User: What is the target, and how does the starting antibody sit on it?

Target: MERNMDLIREILIYVKDEADDLHAFTIDMEEYEENSIEYNTRLLGKEGYLEGRFNGDRCTVHALTWKGHDFLDNAMNNNIWNKTKQIVKEKGGSVSFAILTDLVKQVALSHFNIK

Starting Fv: VH: QVQLVQSGAEVKKPGSSVKVSCKASGGNFAEEHLGWVRQAPGQGLEWVGSVYTPKDKTNYARKFQGRVTITADKSSNIAYMELTSLRFEDTAVYYCAREARFDTDDRPDFYFSAMDVWGQGTTVTVSS VL: QSALTQPPSASGSPGQSVTISCTGTYNDNEDYGGVSWYQQHAGKVPKLMIFEVSKRPSGVPDRFSGSKSGNTASLTVSGLQAEDEADYYCSSYDTRLREYVFGGGTKLTVL

Computed backbone of the complex, before any changes:
């Protein structure tokens, strides 16, 4: 299984929308395969973007972390996100999560004309 | 303390609808999970559905999907449960209850929940 | 899918311990919210006795305790007293269906 940038953003959006500060839930999306959803959800959990349980057959999630909110706040802007994806594609199509996080932030700073 | 006070008993004919209210006081209604649980005469507890007031997000038991609507009016601190197409087997006491998060560590265990405050119940009788 | 099975009745004499079981059909990893137990005296509203498998709300006596092993949760009432005669319900939250599930209830009789 591989990282999927658009699925990563969709998972974060899904969790933001579904969180109720009480219940945990599984993630189901029609346009993605279950194994791809589980792999990317587990990766986001391991990287500290999600709160939940990631060591079973199915991940269960209940919230974004502070880090997850910060990432998503920038990644929700389609101009920032599309530019970020363009840079990743120009650099060979794959970057580490640490670099992706910094890149989204850098694109956001440039977008708002902050040096 | 949070208190939940429900509307009075209802007698309804089959095929009609009922709307039960639940007024919350003494808490922060705008941040509550309010559940509805029913109990037919001589039977056990059955979850009907819930609303999360900040998002107006509802979840319904599959048995009631399509017949139940749960709403919340944050300006009045009142939640409502409306059940349509009533049948004789819908005769029950309907409770509202607060779904509470209990103190947990700052870990993923954060999601503990239980119904800690219950309304007095509303008897709905479906009779010809 | 998720169902909680309780014995329909249980009994004990004053001073004894009684254990009520609650057996689910869910996987061990899928009970994310834990198991809760409710007491209901005849004609009264339910009262929360145990949450998160084993924790007690303020005001619930410590002779009420809860535990879980595999797919079975247990409520133990030690030092049984006459006022413990009531119906007891377990409950859990199904994370996939996003539904609360109640067990069928156990009538506890104090002999």
């Amino acid at each position: 299984m591989e990282r999927n940038m658009d699925l990563i953003r969709e998972i974060l959006i899904y969790v933001k929308d579904e969180a109720d500060d009480l219940h945990a839930f599984t993630i189901d999306m029609e346009e993605y395969e279950e194994n791809s959803i589980e792999y990317n959800t587990r990766l986001l959990g391991k990287e500290g973007y999600l709160e939940g349980r990631f060591n079973g057959d199915r991940c269960t999630v209940h919230a974004l972390t502070w880090k997850g909110h910060d990432f998503l706040d920038n990644a929700m802007n389609n101009n920032i996100w599309n530019k970020t994806k363009q840079i990743v594609k120009e650099k060979g199509g794959s970057v580490s999560f640490a670099i992706l996080t910094d890149l989204v932030k850098q694109v956001a700073l440039s977008h708002f004309n902050i040096k | 303390q949070v208190q939940l006070v429900q509307s009075g008993a209802e007698v309804k004919k089959p095929g009609s609808s009922v709307k039960v209210s639940c007024k919350a006081s003494g808490g922060n209604f705008a941040e509550e999970h309010l559940g509805w649980v029913r109990q037919a005469p001589g039977q056990g507890l059955e979850w009907v559905g819930s609303v999360y007031t900040p998002k107006d997000k509802t979840n319904y038991a599959r048995k009631f999907q399509g017949r139940v609507t749960i709403t919340a009016d944050k300006s009045s601190n009142i939640a409502y449960m409306e059940l349509t197409s009533l049948r004789f087997e819908d005769t029950a006491v309907y409770y509202c209850a607060r779904e509470a998060r209990f103190d947990t560590d700052d870990r993923p265990d954060f999601y503990f929940s239980a119904m800690d405050v219950w309304g007095q119940g509303t008897t709905v009788t479906v009779s010809s | 899918q998720s169902a909680l099975t309780q014995p329909p009745s249980a009994s004990g004499s004053p001073g004894q311990s009684v254990t009520i079981s609650c057996t689910g059909t869910y996987n061990d990893n899928e009970d994310y919210g834990g198991v809760s137990w409710y007491q209901q005296h005849a004609g009264k509203v339910p009262k929360l006795m145990i949450f998160e498998v084993s924790k007690r709300p303020s005001g619930v006596p410590d002779r009420f305790s809860g535990s879980k092993s595999g797919n079975t949760a247990s409520l133990t009432v030690s030092g049984l007293q006459a006022e413990d005669e009531a119906d007891y319900y377990c409950s859990s939250y199904d994370t996939r269906l996003r539904e609360y599930v109640f067990g069928g209830g156990t009538k506890l009789t104090v002999l």

Reply: The target is a DUF2513 domain-containing protein from Priestia. Every structure and effect here is computed, by comparing predicted interfaces, and none is measured. H: and L: mark the antibody's heavy and light chains, each numbered sequentially; unprefixed residues are the target's.

The antibody sits on the loop from Ala19 to Thr26, the helix before it and nearby strands. Its heavy chain meets acidic Glu18, Asp20 and Asp21, plus Leu22, while H:Glu99 and L:Tyr100 hydrogen-bond to His23.

User: What happens with L:Asp28Gly and L:Tyr93Met?

Reply: L:Asp28, in CDR-L1, has no stable contact, while L:Tyr93, in CDR-L3, rests against His23. The mutant ranks worse. Methionine still meets His23, glycine grazes Asp57 and Arg58, and H:Arg107 comes near Arg53. That like-charge pairing or the lost ring could be responsible.

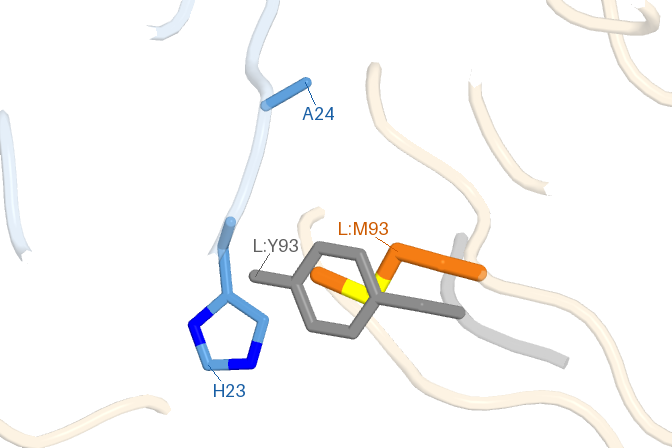
L:Tyr93Met beside His23 and Ala24, with the old side chain gray, the new one orange and target residues blue. Only one of the repeated predictions is pictured each time, with dashes for its possible hydrogen bonds; the text goes by what most predictions agree on, which may be fewer bonds.

User: And L:Tyr32Leu with L:Tyr93Lys?

Reply: L:Tyr32, in CDR-L1, lies against Ala24, Gly52, Arg53 and Thr60, and L:Tyr93 against His23. This pair is predicted to bind far worse. No reliable complex emerges, so contacts cannot say why.

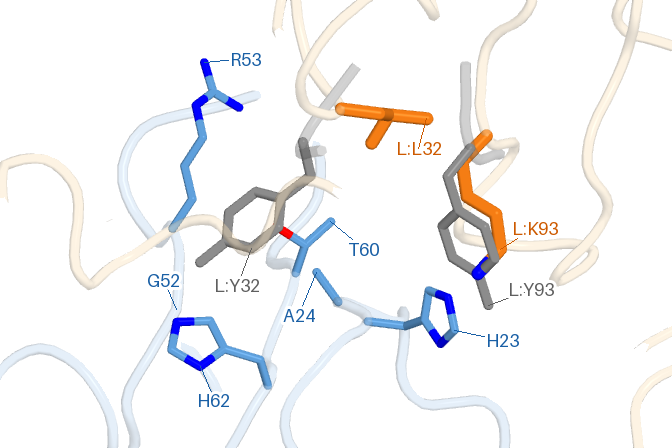
L:Tyr32Leu and L:Tyr93Lys with His23, Ala24 and Arg53.

User: What if L:Tyr32Leu accompanies H:Tyr111Gly?

Reply: Besides the L:Tyr32 ring, this removes a CDR-H3 ring touching His62. The effect is predicted to be neutral. Leucine makes no lasting contact, but glycine forms a backbone hydrogen bond with Leu22, and L:Arg96 reaches Thr26. Unless these compensate, L:Lys93 was probably the previous mutant's problem.

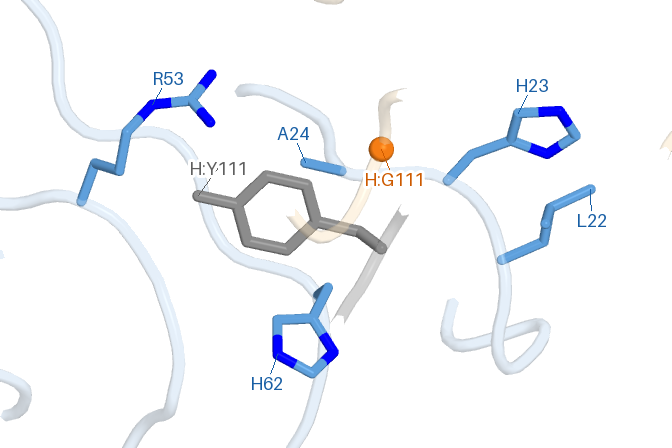
H:Tyr111Gly with Leu22 and His62.

User: How about H:Pro108Thr and L:Tyr32Gln?

Reply: H:Pro108, in CDR-H3, has no regular partner, whereas L:Tyr32 spans Ala24 and the strands. The ranking hardly moves. Threonine brushes His62, and glutamine touches Ala24 and hydrogen-bonds to its backbone. L:32 seems not to need a ring.

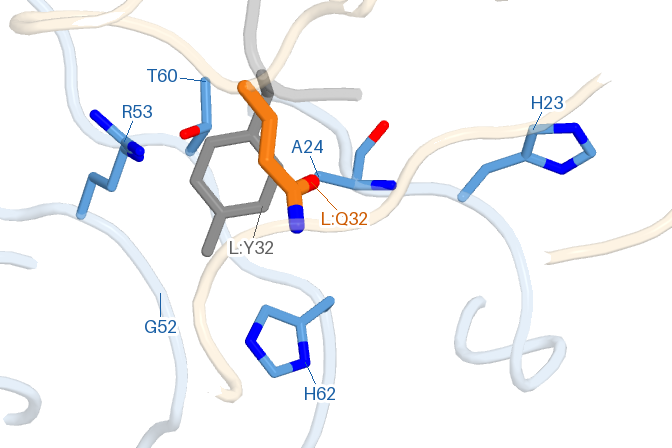
L:Tyr32Gln with Ala24, Arg53 and Thr60.

User: What do H:Lys57Tyr and L:Tyr93Leu do?

Reply: H:Lys57, in CDR-H2, forms a salt bridge with Glu18, and L:Tyr93 contacts His23. The swaps are predicted to be strongly deleterious, leaving no dependable pose. Tyrosine cannot supply the charge pairing, though either swap may be at fault.

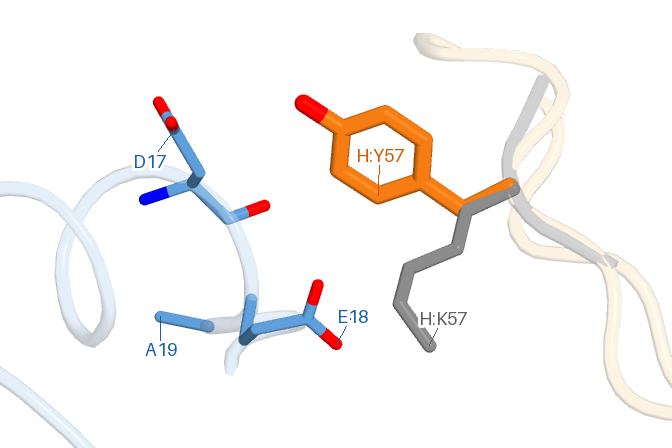
H:Lys57Tyr laid onto the earlier design's pose, with Asp17, Glu18 and Ala19.

User: And H:Tyr111Ser with L:Asn29Phe?

Reply: H:Tyr111 leans on His62, and L:Asn29, in CDR-L1, skims Arg53. This mutant ranks about the same. Serine grazes Leu22 and His62, and phenylalanine finds no partner. Arg53 loses L:Tyr32 but gains a salt bridge from L:Asp31, suggesting an adaptable edge.

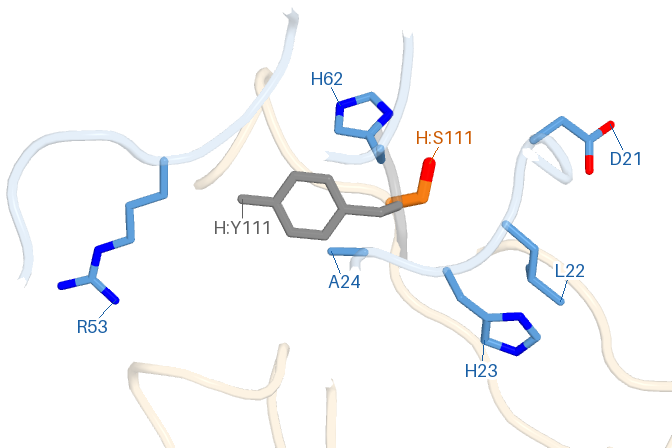
H:Tyr111Ser with Leu22, Arg53 and His62.

User: What about H:His33Tyr and H:Arg101Val?

Reply: H:His33, in CDR-H1, and H:Arg101, in CDR-H3, both touch Leu22, and they hydrogen-bond to the backbones of Asp20 and Asp21 respectively. The mutant is predicted to bind much more weakly, with no trustworthy placement. Disturbing two bonds to the loop is a plausible cause.

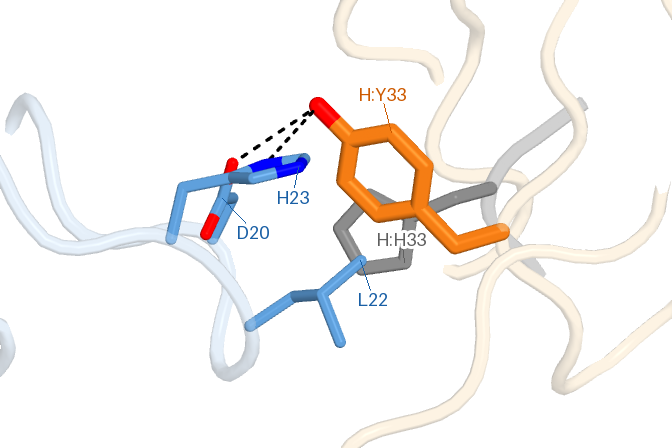
H:His33Tyr with Asp20, Leu22 and His23.

User: How do H:Pro108Leu and L:Thr95Val fare?

Reply: H:Pro108 makes no consistent contact, and L:Thr95, in CDR-L3, sits against Ala24. They are predicted to be neutral. Leucine stays unengaged, and valine, shaped like threonine, keeps the Ala24 contact, so the hydroxyl looks dispensable.

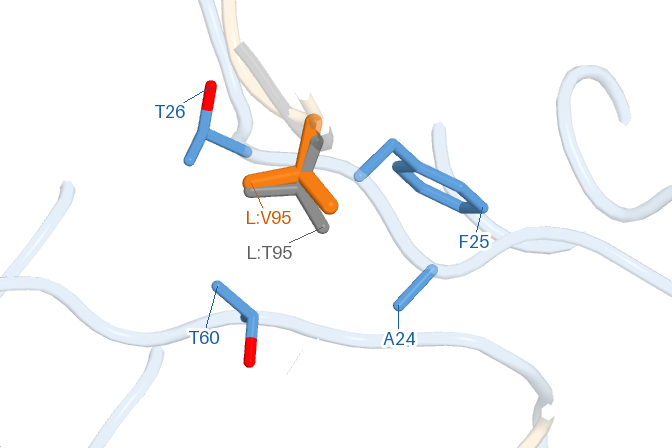
L:Thr95Val with Ala24, Phe25 and Thr26.

User: And H:Phe112Tyr with H:Ser113Pro?

Reply: In CDR-H3, H:Phe112 grazes Leu22 and H:Ser113 rests on it. The mutant ranks better and becomes the current lead. Tyrosine lies against Arg53 and hydrogen-bonds to it, while proline covers Leu22 and His23. H:His33 also gains His23, and H:Tyr111 gains Gly52. The added hydroxyl or a stiffer, snugger loop may help, but the swaps are not tested separately.

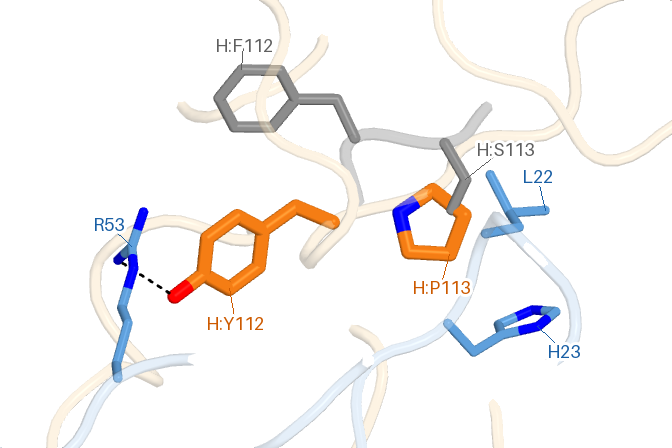
H:Ser113Pro and H:Phe112Tyr with Leu22, His23 and Arg53.

User: What do H:Pro54Lys and H:Phe110Pro do to that design?

Reply: H:Pro54, in CDR-H2, has no steady partner, and H:Phe110, in CDR-H3, now touches Leu22. The pair is predicted to be beneficial, so this mutant is the current lead. Lysine forms a salt bridge with Asp21, while H:Pro110 loses the Leu22 contact and H:Lys55 loses a bond to Asp17's backbone. Matching the acidic loop probably helps, although proline may contribute by shaping CDR-H3.

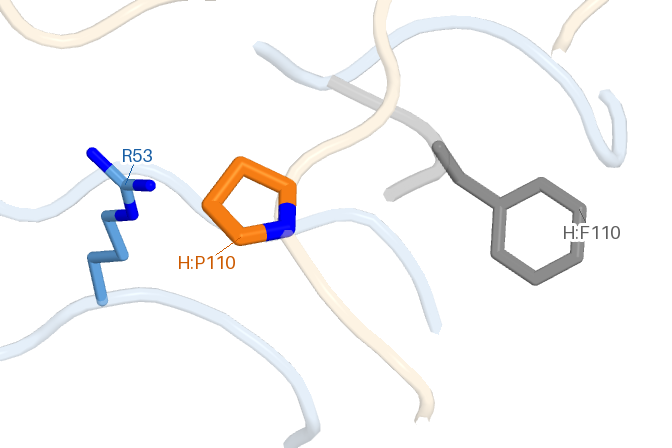
H:Phe110Pro with Arg53, the old binder laid onto the new pose.

User: What about H:Asp109Glu and L:Arg96Ser?

Reply: H:Asp109, in CDR-H3, brushes His62, and L:Arg96, in CDR-L3, brushes Thr26 and Arg58. The mutant ranks level with the current lead. Glutamate still only skims His62, and serine hydrogen-bonds to Thr26. Both positions seem peripheral.

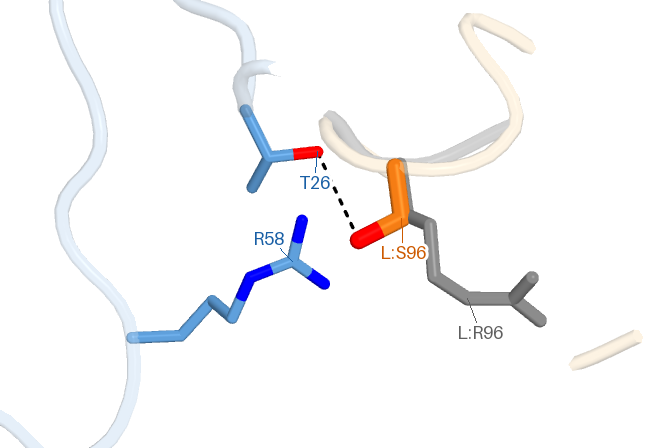
L:Arg96Ser with Thr26 and Arg58.

User: And H:Tyr52Asp with L:Tyr93Leu?

Reply: H:Tyr52, in CDR-H2, lies against Asp20 and hydrogen-bonds to Asp21, while L:Tyr93 meets His23. Together the swaps are predicted to bind far worse. Leucine retains His23, but aspartate puts negative charge beside Asp20. H:His33 stops packing against Asp20, and the H:Lys54 salt bridge disappears. Repulsion is a likely contributor, alongside the lost rings.

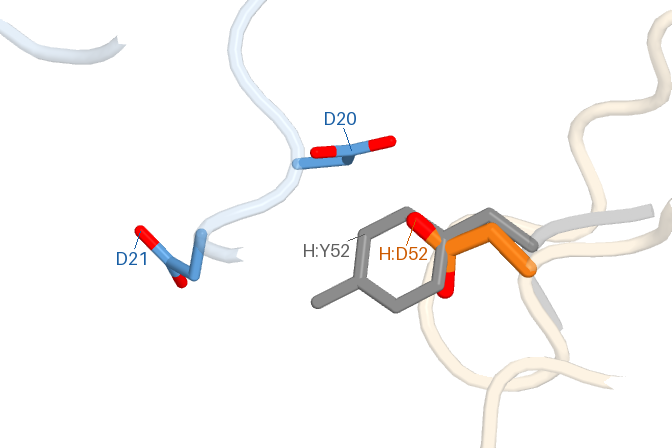
H:Tyr52Asp with Asp20 and Asp21.

User: How about L:Tyr93Phe and L:Arg98Tyr?

Reply: L:Tyr93 touches His23. L:Arg98, in CDR-L3, pairs with Glu18, lies on Phe25 and hydrogen-bonds to Tyr14 and the Thr26 backbone. The mutant ranks far worse. Phenylalanine keeps His23, and the new tyrosine touches His23 and Phe25 and bonds to Asp20. That probably cannot replace arginine's polar network, though the missing L:93 hydroxyl may also matter.

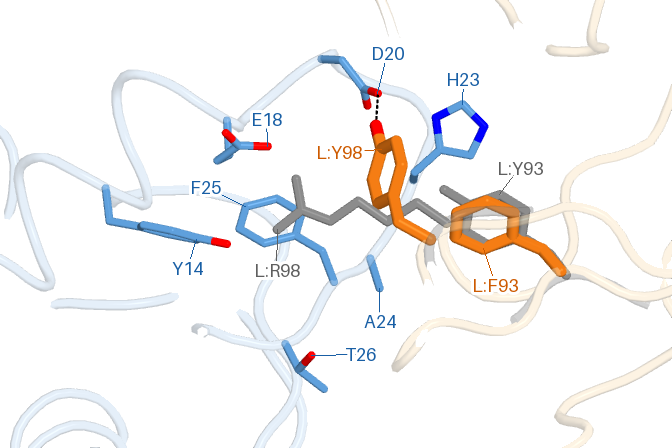
L:Arg98Tyr and L:Tyr93Phe with Tyr14, Glu18, His23 and Phe25.

User: What happens with H:Lys55Tyr and L:Arg98Val?

Reply: H:Lys55, in CDR-H2, hydrogen-bonds to the backbones of Lys16 and Ala19, and L:Arg98 links Tyr14, Glu18, Phe25 and Thr26. Binding is predicted to be much weaker, and no convincing pose forms. Losing two positive hydrogen-bond donors near an acidic surface may explain it.

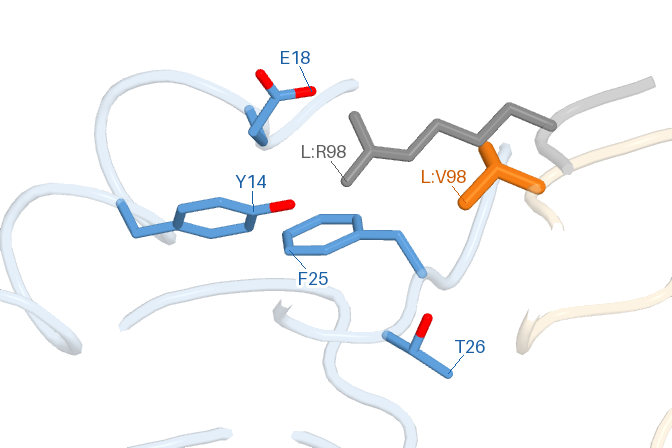
L:Arg98Val with Tyr14, Glu18, Phe25 and Thr26.

User: And H:Tyr52Ala with H:Glu99Lys?

Reply: H:Tyr52 engages Asp20 and Asp21, and H:Glu99, in CDR-H3, hydrogen-bonds to His23. These are predicted to be highly deleterious, with the placement left uncertain. Removing the ring or reversing the charge beside His23 could each be the cause.

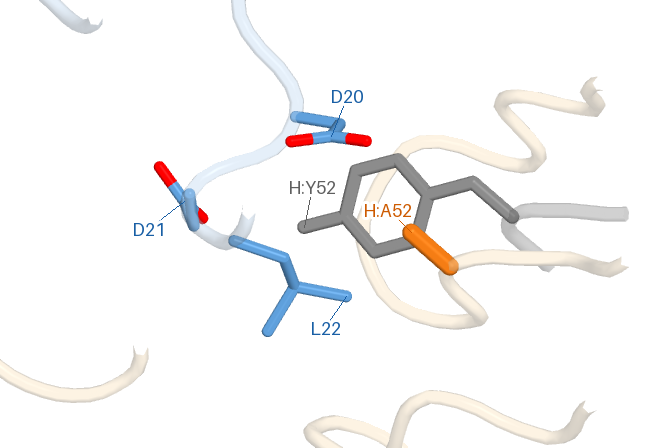
H:Tyr52Ala with Asp20, Asp21 and Leu22.

User: What do H:Pro110Leu and L:Thr95Ala do?

Reply: H:Pro110 has no stable contact. L:Thr95 now touches Ala24 and Phe25 and shares a backbone hydrogen bond with Thr26. The ranking is essentially unchanged. Leucine finds no partner, suggesting H:110 need not be proline. Alanine loses Phe25 but keeps Ala24 and the backbone bond, which needs no particular side chain.

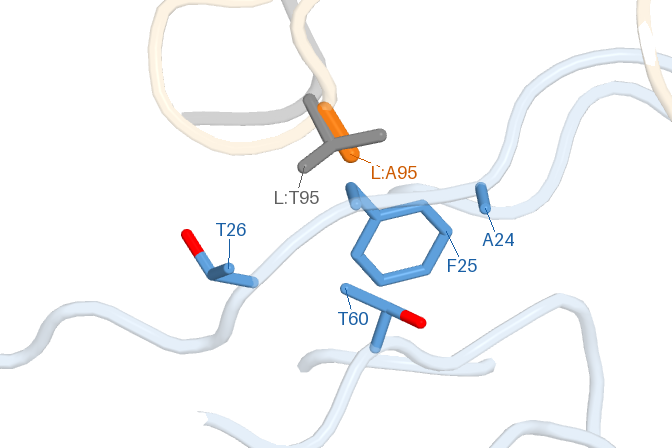
L:Thr95Ala with Ala24, Phe25 and Thr26.

User: And H:His33Phe with H:Lys57Arg?

Reply: H:His33 bonds to Asp20's backbone and contacts Asp20, Leu22 and His23, while H:Lys57 pairs with Glu18. The mutant is predicted to bind worse. Phenylalanine keeps the packing but cannot make the hydrogen bond. Arginine keeps the salt bridge and adds bonds to the backbone from Asp17 to Ala19, yet H:Lys54 loses Asp21 and H:Lys55 loses Ala19. The new bonds apparently do not repay the losses.

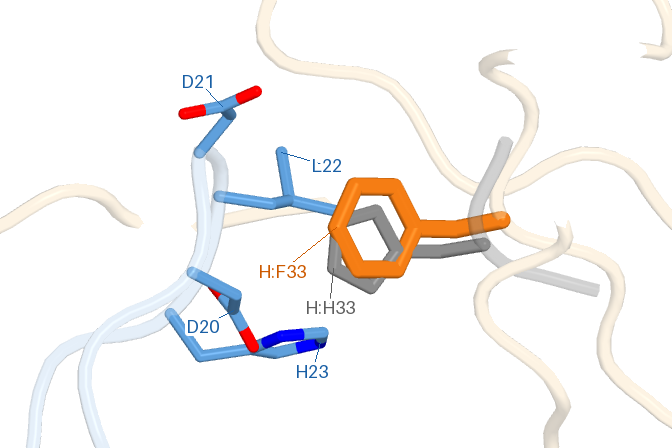
H:His33Phe with Asp20, Leu22 and His23.

User: Which design comes out best?

Reply: The one carrying H:Pro54Lys, H:Phe110Pro, H:Phe112Tyr and H:Ser113Pro. It ranks far better than the start, with a moderately confident predicted interface.

Final Fv: VH: QVQLVQSGAEVKKPGSSVKVSCKASGGNFAEEHLGWVRQAPGQGLEWVGSVYTKKDKTNYARKFQGRVTITADKSSNIAYMELTSLRFEDTAVYYCAREARFDTDDRPDPYYPAMDVWGQGTTVTVSS VL: QSALTQPPSASGSPGQSVTISCTGTYNDNEDYGGVSWYQQHAGKVPKLMIFEVSKRPSGVPDRFSGSKSGNTASLTVSGLQAEDEADYYCSSYDTRLREYVFGGGTKLTVL

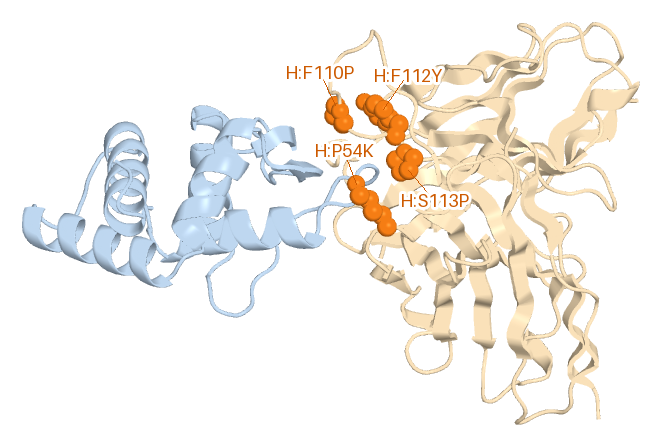
The final complex, with the target pale blue, the binder pale orange and side chains differing from the start as orange spheres.

User: So what does this target want from a binder?

Reply: The predictions favor positive side chains around the acidic patch: H:Lys54 at Asp21, H:Lys57 and L:Arg98 at Glu18, and H:Lys55 and H:Arg101 at the backbone. They favor rings that can hydrogen-bond at H:33 and H:52, and compact H:Pro113 against Leu22 and His23. His23 also keeps H:Glu99 and L:Tyr100 as polar partners. H:Tyr112 arrives with a gain, but its Arg53 bond is not among the final contacts.

L:32, L:95, L:96 and H:108 to H:111 tolerate the changes tried. The predictions argue against negative charge beside Asp20, stripping donors from the loop's partners, and replacing L:Tyr93, since every mutant lacking it ranks lower. All swaps come in pairs, so these single-position preferences remain inferences.